A leucine on a short helix of the target sits at the center of this binding site, flanked by loops and by the exposed side chains of β-strands. The target is coenzyme PQQ synthesis protein D from Bacillota, and its partner is a helical minibinder of 91 residues. All structures and binding effects here are computed, not measured, and may be mistaken.

Target sequence: MKIKDGFLLKEIEGDCVVIPVGENLVDFNSMIVLNKTGMFLWKELGEDKSEEQLIEAVVNEYEDVDEETARRDVEEFVKILREKDLVV

Starting binder: PSAEELINILLPHLRKLFLLVRGSEGADKFEEALKKSLERLKEFVKTGPSDSEVDKAINEELEIIKKKMGASEEFLEVIRIIFEFFVKKNR

Modelled complex:
Amino acid sequence: MKIKDGFLLKEIEGDCVVIPVGENLVDFNSMIVLNKTGMFLWKELGEDKSEEQLIEAVVNEYEDVDEETARRDVEEFVKILREKDLVV
Amino acid sequence: PSAEELINILLPHLRKLFLLVRGSEGADKFEEALKKSLERLKEFVKTGPSDSEVDKAINEELEIIKKKMGASEEFLEVIRIIFEFFVKKNR
């Protein structure tokens, strides 16, 4: 899976926000706030990756996060991305 | 979509962003200022402006909004993206 083209990640007044650009301004009805883990996973999905690759990336980036926690966070994040039609 | 339909699509994006990062105080004034800017850009585009004239007009509108709400440069960049899209669709 990979993030669709036409979205921009911006830090605005302390919040990390996903912003639709171009035709996605018509197709997408709201902007999304990401936490620190969400921002990391969003950037990882700039290239095509599996859920297992994302879990491995979280475990490697955050030494204090075990695989069970990483799996839960990745699964929740991917669910949100699919529900909002943000991934191809 | 018509220019008016686009304004109705685009204003909620920016209002929701304002509510998200700034809260409800000043949201009505912000939305009113944005609507006025989009209406001025709508009329400006009818004059057949060059790319350089468009860029100047967008910058002038962003300065008006900056003065009224004191928006961060990152917030103004989002407003610019939306103004540029609006002008492109109405040229």

Each step mutates the parent sequence, the best binder so far, and is judged against it. Mutations carry forward only where stated.

The first step is Phe85→Val in binder helix 4, where the ring lies against target Gly22, Glu23, Leu25 and Val26. Predicted binding is far weaker. The model finds no reliable placement for the variant, perhaps because valine is too short to cover this patch.

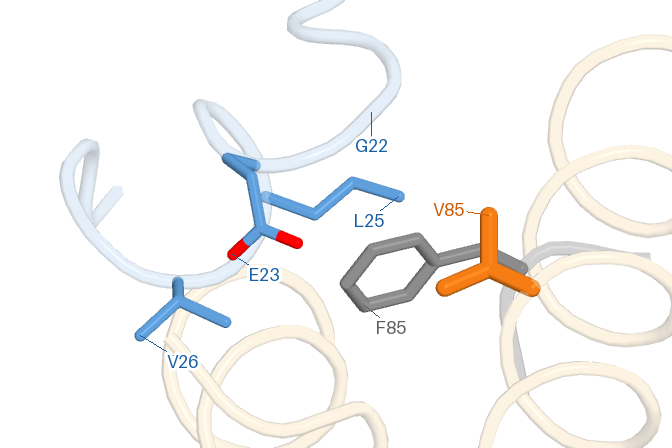
Phe85→Val overlaid on the parent pose near target Gly22, Glu23, Leu25 and Val26, with the old side chain gray, the new one orange and target residues blue. In every panel, a dashed line is a polar contact in that particular model; the discussion ignores those that don't recur across predictions.

Arg22→Trp, in helix 1, replaces the salt-bridge partner of target Glu13. Computed binding goes down sharply. No dependable complex emerges, and a likely reason is that a neutral indole cannot pair with a carboxylate as arginine does.

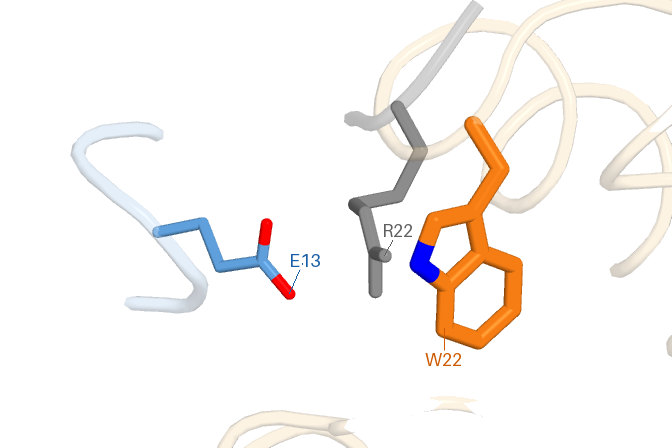
Arg22→Trp overlaid on the parent pose beside target Glu13.

Lys16→Gln and Leu20→Ile come together in helix 1. The lysine hydrogen-bonds to the backbone of target Asn29, and the leucine touches target Val33. The pair is predicted to boost binding, and both are kept. Gln16 rests on target Ser30 and Met31 and hydrogen-bonds to the Met31 backbone, while Ile20 reaches target Asp15, Val17 and Val33. Either closer fit could account for the gain.

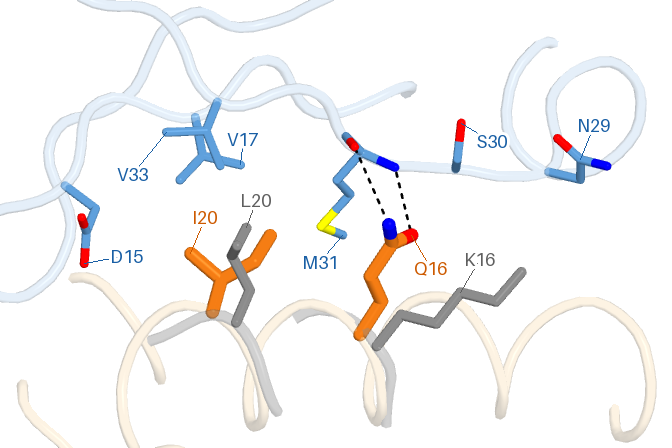
Lys16→Gln and Leu20→Ile with target Asp15, Val17, Asn29, Ser30, Met31 and Val33.

Ser72→Lys changes a loop residue hydrogen-bonded to target Glu13, and Phe75→Tyr a helix 4 ring touching target Ile12. Together they make the binder less likely to bind, by the model. Lys72 forms a salt bridge with Glu13, and Tyr75 stays on Ile12. Meanwhile binder Leu17 loses target Ile12 and Val17, and binder Ile20 loses target Asp15. An added salt bridge evidently guarantees nothing, though neither mutation can be blamed alone.

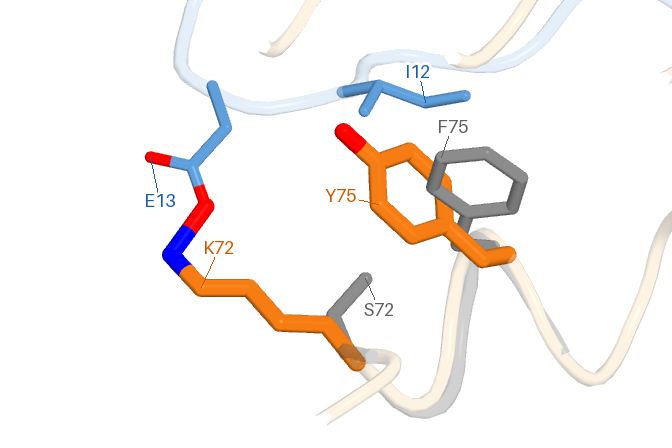
Ser72→Lys and Phe75→Tyr with target Ile12 and Glu13.

In helix 4, Glu74→Ser alters a residue grazing target Lys10, Glu11 and Ile12, while Ile82→Arg alters one resting on target Leu25. Computed binding falls steeply. Ser74 only brushes the target. Arg82 still meets Leu25 and hydrogen-bonds to the backbone of target Pro20, but binder His13 loses its bond to the Leu25 backbone. Burying a charge beside that leucine may be costly, although the serine could contribute.

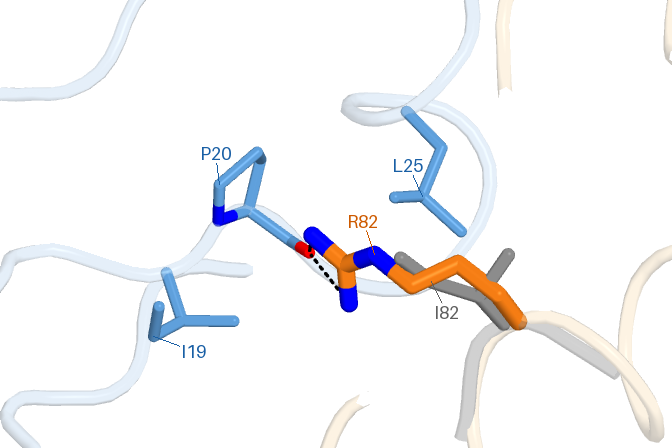
Ile82→Arg with target Ile19, Pro20 and Leu25.

Leu34→Ala trims a helix 2 residue that makes no lasting contact with the target. Predicted binding is stronger, and the mutation joins the parent sequence. The alanine also stays clear of the target, so the contacts do not explain the gain. Binder Leu17 and Ile20 shed the same contacts as in the Ser72→Lys and Phe75→Tyr step, suggesting that those losses were not the cause of that decline.

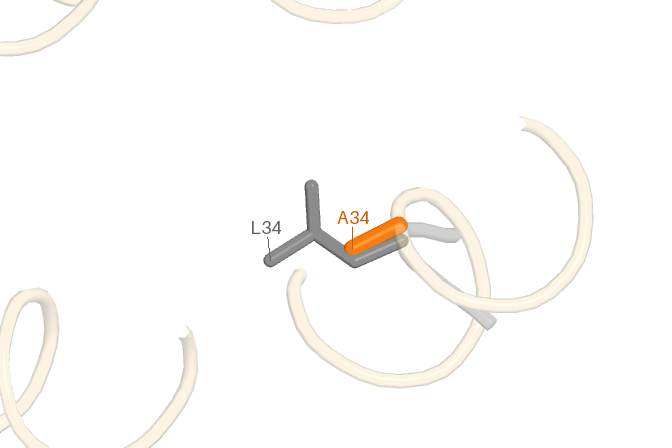
Leu34→Ala, with no target residue near enough to draw.

Phe85→Gly removes the side chain that spans target Gly22, Glu23, Leu25 and Val26. This is predicted to diminish binding greatly. Glycine only skims Leu25, binder Ile9 leaves Val26, and binder His13 loses its hold on Leu25. Despite new contacts elsewhere, the ring seems necessary to seat its neighbors on the target helix.

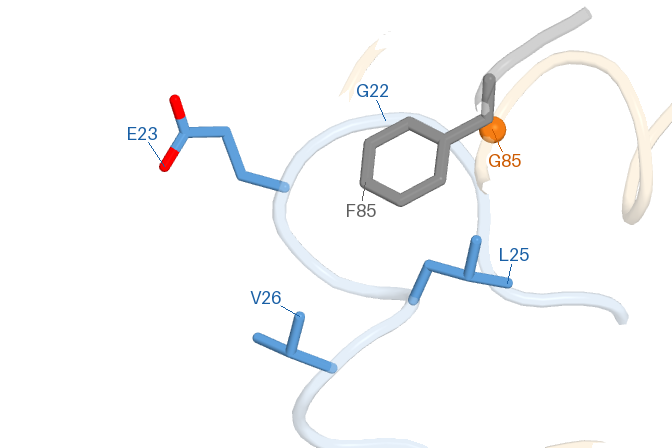
Phe85→Gly with target Gly22, Glu23, Leu25 and Val26.

His13→Glu and Leu17→Arg both fall in helix 1. The histidine hydrogen-bonds to the backbone of target Leu25 and Phe28 and lies against Leu25 and Asn29, while the leucine touches target Met31. By the model, the variant is much less likely to bind. It cannot be placed with confidence. Glutamate normally cannot donate hydrogen bonds as histidine can, and arginine brings charge to a nonpolar contact, so either may be responsible.

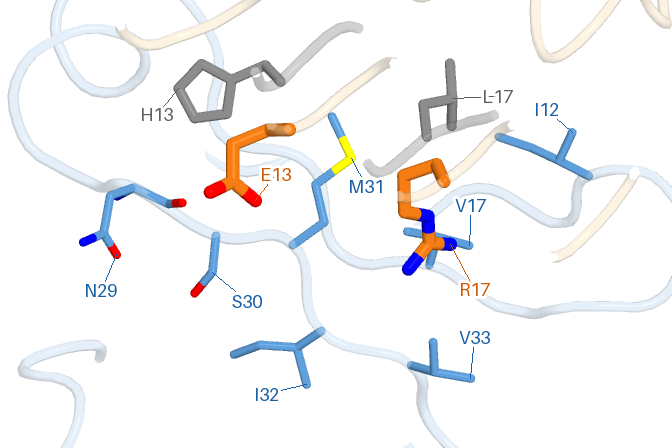
His13→Glu and Leu17→Arg overlaid on the parent pose near target Ile12, Val17 and Asn29 through Val33.

Phe85→His exchanges one aromatic ring for another over target Gly22, Glu23, Leu25 and Val26. Computed binding drops a long way. Histidine retains only Gly22 and Leu25, and the salt bridge from binder Arg22 to target Glu13 disappears. The patch appears to need size and hydrophobicity, which a small polar ring lacks.

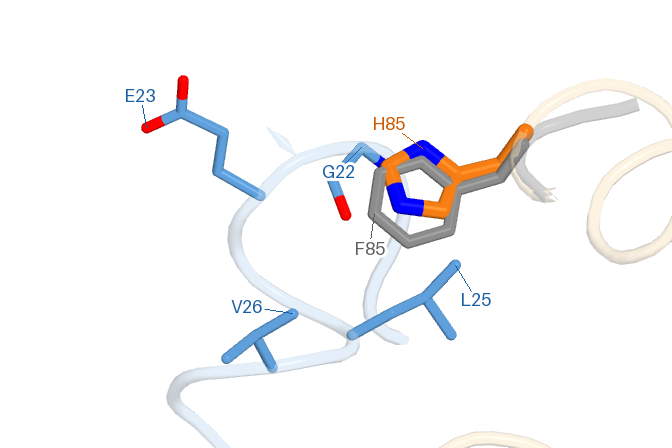
Phe85→His with target Gly22, Glu23, Leu25 and Val26.

Glu74→Lys reverses a charge touching target Lys10 and Ile12, and Phe85→Leu replaces the ring on the target's Leu25 patch. The result is far weaker predicted binding, with no trustworthy bound arrangement. Repulsion from Lys10 and thinner coverage of the patch are both plausible causes.

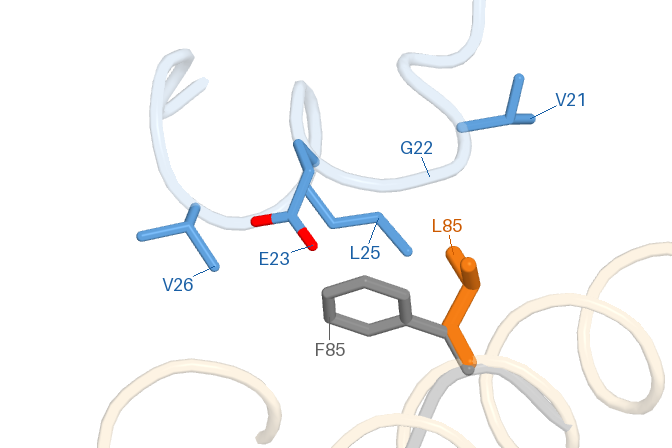
Phe85→Leu overlaid on the parent pose near target Val21, Gly22, Glu23, Leu25 and Val26.

Leu17→Phe enlarges the helix 1 residue that touches target Met31. Computed binding goes down markedly. The ring keeps Met31 and reaches target Ile12, but binder Phe75 loses Ile12 and binder Arg22 loses its salt bridge. The extra bulk probably displaces its neighbors.

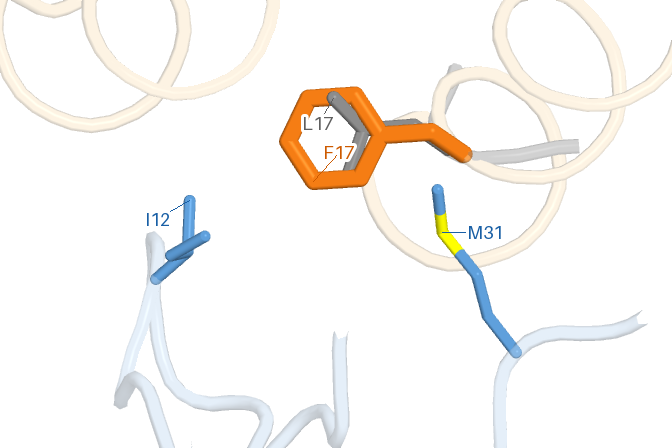
Leu17→Phe with target Ile12 and Met31.

Leu10→Phe makes the same exchange where helix 1 meets target Leu25. It is predicted to diminish binding. The ring gains no partner beyond Leu25, and binder Phe75 again parts from target Ile12, which may reflect a shift in how the binder sits.

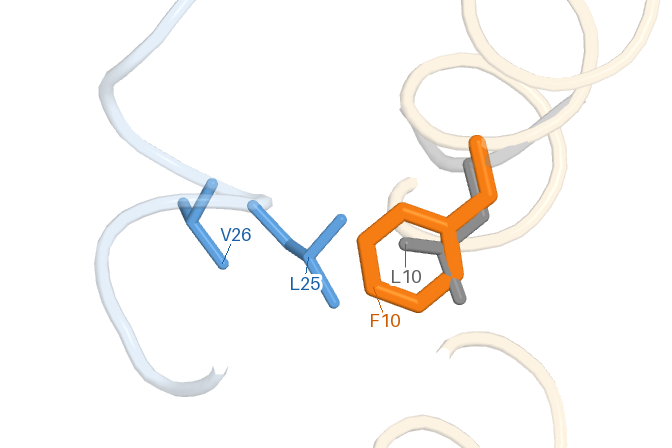
Leu10→Phe with target Leu25 and Val26.

Ile20→Val shortens a side chain lying across target Val17 and Val33. Predicted binding is weaker. Valine touches only Val33, so isoleucine's extra carbon seems to supply the reach needed to span both.

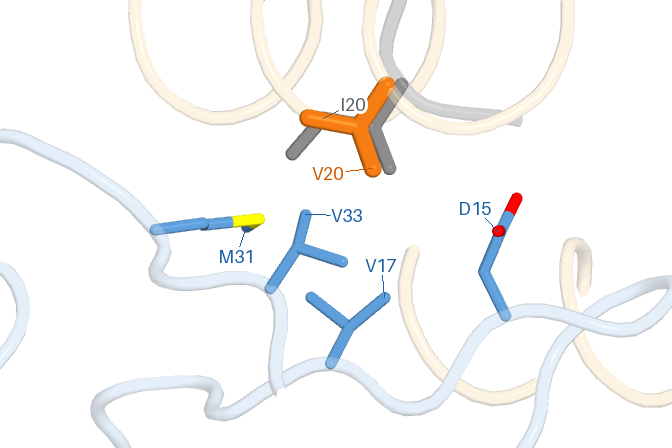
Ile20→Val with target Asp15, Val17, Met31 and Val33.

Arg22→Met puts a flexible, neutral chain in place of the arginine paired with target Glu13. The model rates this variant far less likely to bind. Methionine finds no stable partner, and binder Ser72 no longer nestles against Glu13. With tryptophan also faring badly, the missing positive charge is the likeliest common cause.

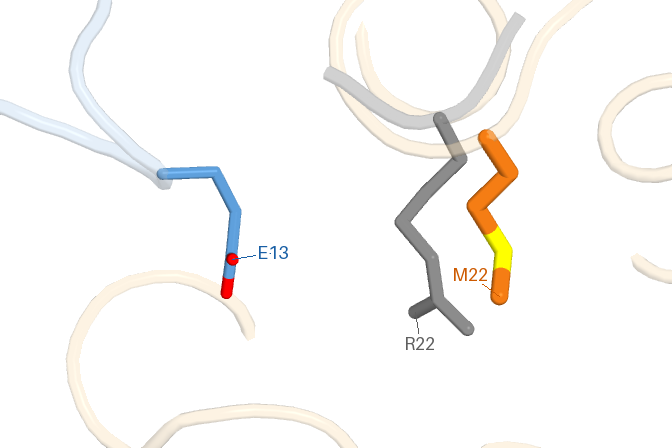
Arg22→Met beside target Glu13.

Phe75→Met replaces the helix 4 ring resting on target Ile12. Computed binding goes up, and the mutation is carried forward. Methionine only brushes target Ile12 and Glu13, so added contact is not the explanation. A flexible chain may let nearby residues settle more comfortably.

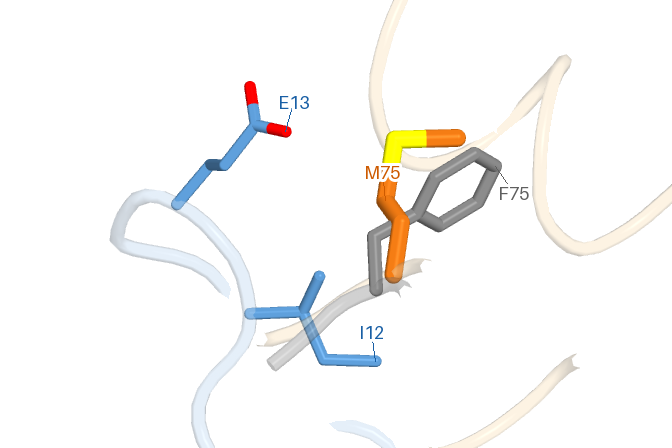
Phe75→Met with target Ile12 and Glu13.

Val78→Ala and Phe85→Met alter helix 4, where the valine meets target Lys10 and Ile19 and the ring covers the target's Leu25 patch. The combination is predicted to diminish binding severely. The model settles on no convincing complex, possibly because nonpolar packing is reduced at both places.

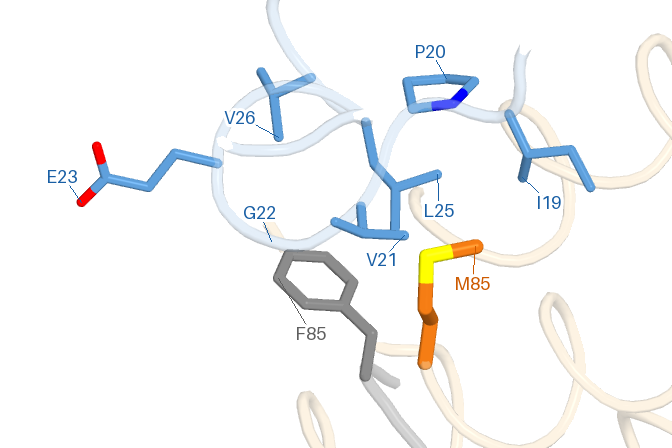
Phe85→Met overlaid on the parent pose near target Ile19 through Glu23, Leu25 and Val26.

Val78→Phe and Phe85→Val swap those same residues, moving the ring from the target's Leu25 patch toward its Lys10 and Ile19. Predicted binding is much weaker, and the binder's placement is uncertain. Valine at position 85 was already damaging alone, and a ring at position 78 apparently cannot compensate.

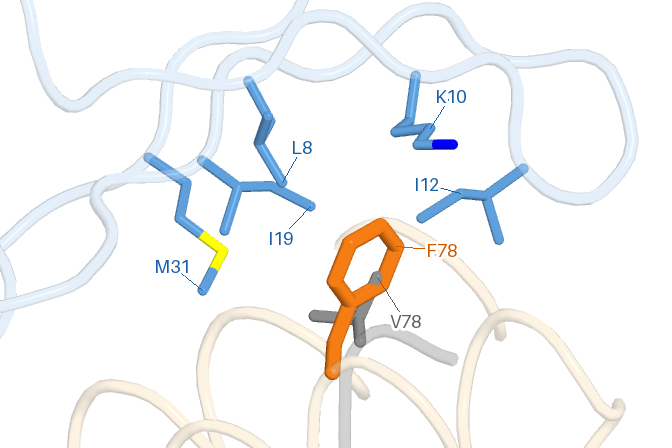
Val78→Phe overlaid on the parent pose near target Leu8, Lys10, Ile12, Ile19 and Met31.

Ile9→Phe changes the helix 1 residue lying against target Val26. Computed binding declines sharply. Phenylalanine touches the same valine, so the contacts leave this loss unexplained.

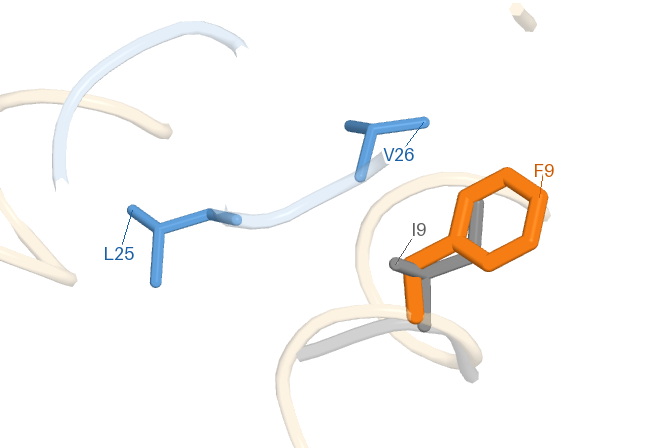
Ile9→Phe with target Leu25 and Val26.

The best design carries Lys16→Gln, Leu20→Ile, Leu34→Ala and Phe75→Met. Its interface is modelled with confidence, and its predicted binding is far stronger than that of the starting binder.

Final binder: PSAEELINILLPHLRQLFLIVRGSEGADKFEEAAKKSLERLKEFVKTGPSDSEVDKAINEELEIIKKKMGASEEMLEVIRIIFEFFVKKNR

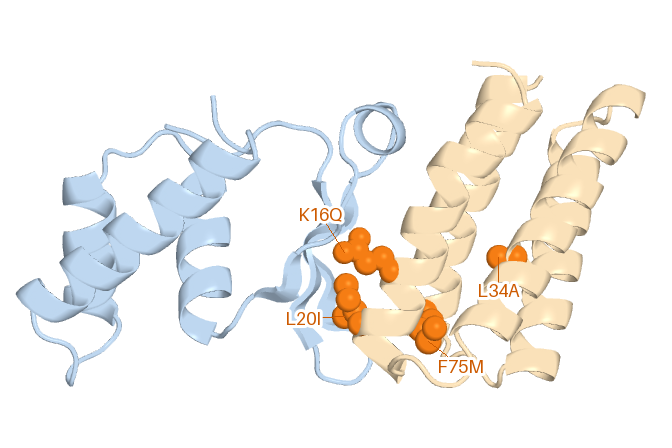
The final complex, with the target pale blue, the binder pale orange and the side chains that differ from the start as orange spheres.

The predictions favor a binder that holds this target with helices 1 and 4. The clearest requirements are phenylalanine at position 85, covering the patch around target Leu25, and arginine at position 22, pairing with target Glu13. Between them, the model prefers medium-sized aliphatic side chains: Ile9 on target Val26, Leu10 on target Leu25, Leu17 on target Met31, and Ile20 across target Val17 and Val33. Binder His13 and Gln16 supply hydrogen bonds to the target backbone, and binder Val78 and Ile82 add nonpolar packing, though none of these was changed alone. Methionine at 75 and alanine at 34 are also favored, for less evident reasons.

The predictions argue against a smaller or more polar residue at 85, a neutral one at 22, a shorter one at 20, and phenylalanine at 9, 10 or 17. More tentatively, since the evidence comes from paired mutations, they also discourage new charges at 13, 17 and 82.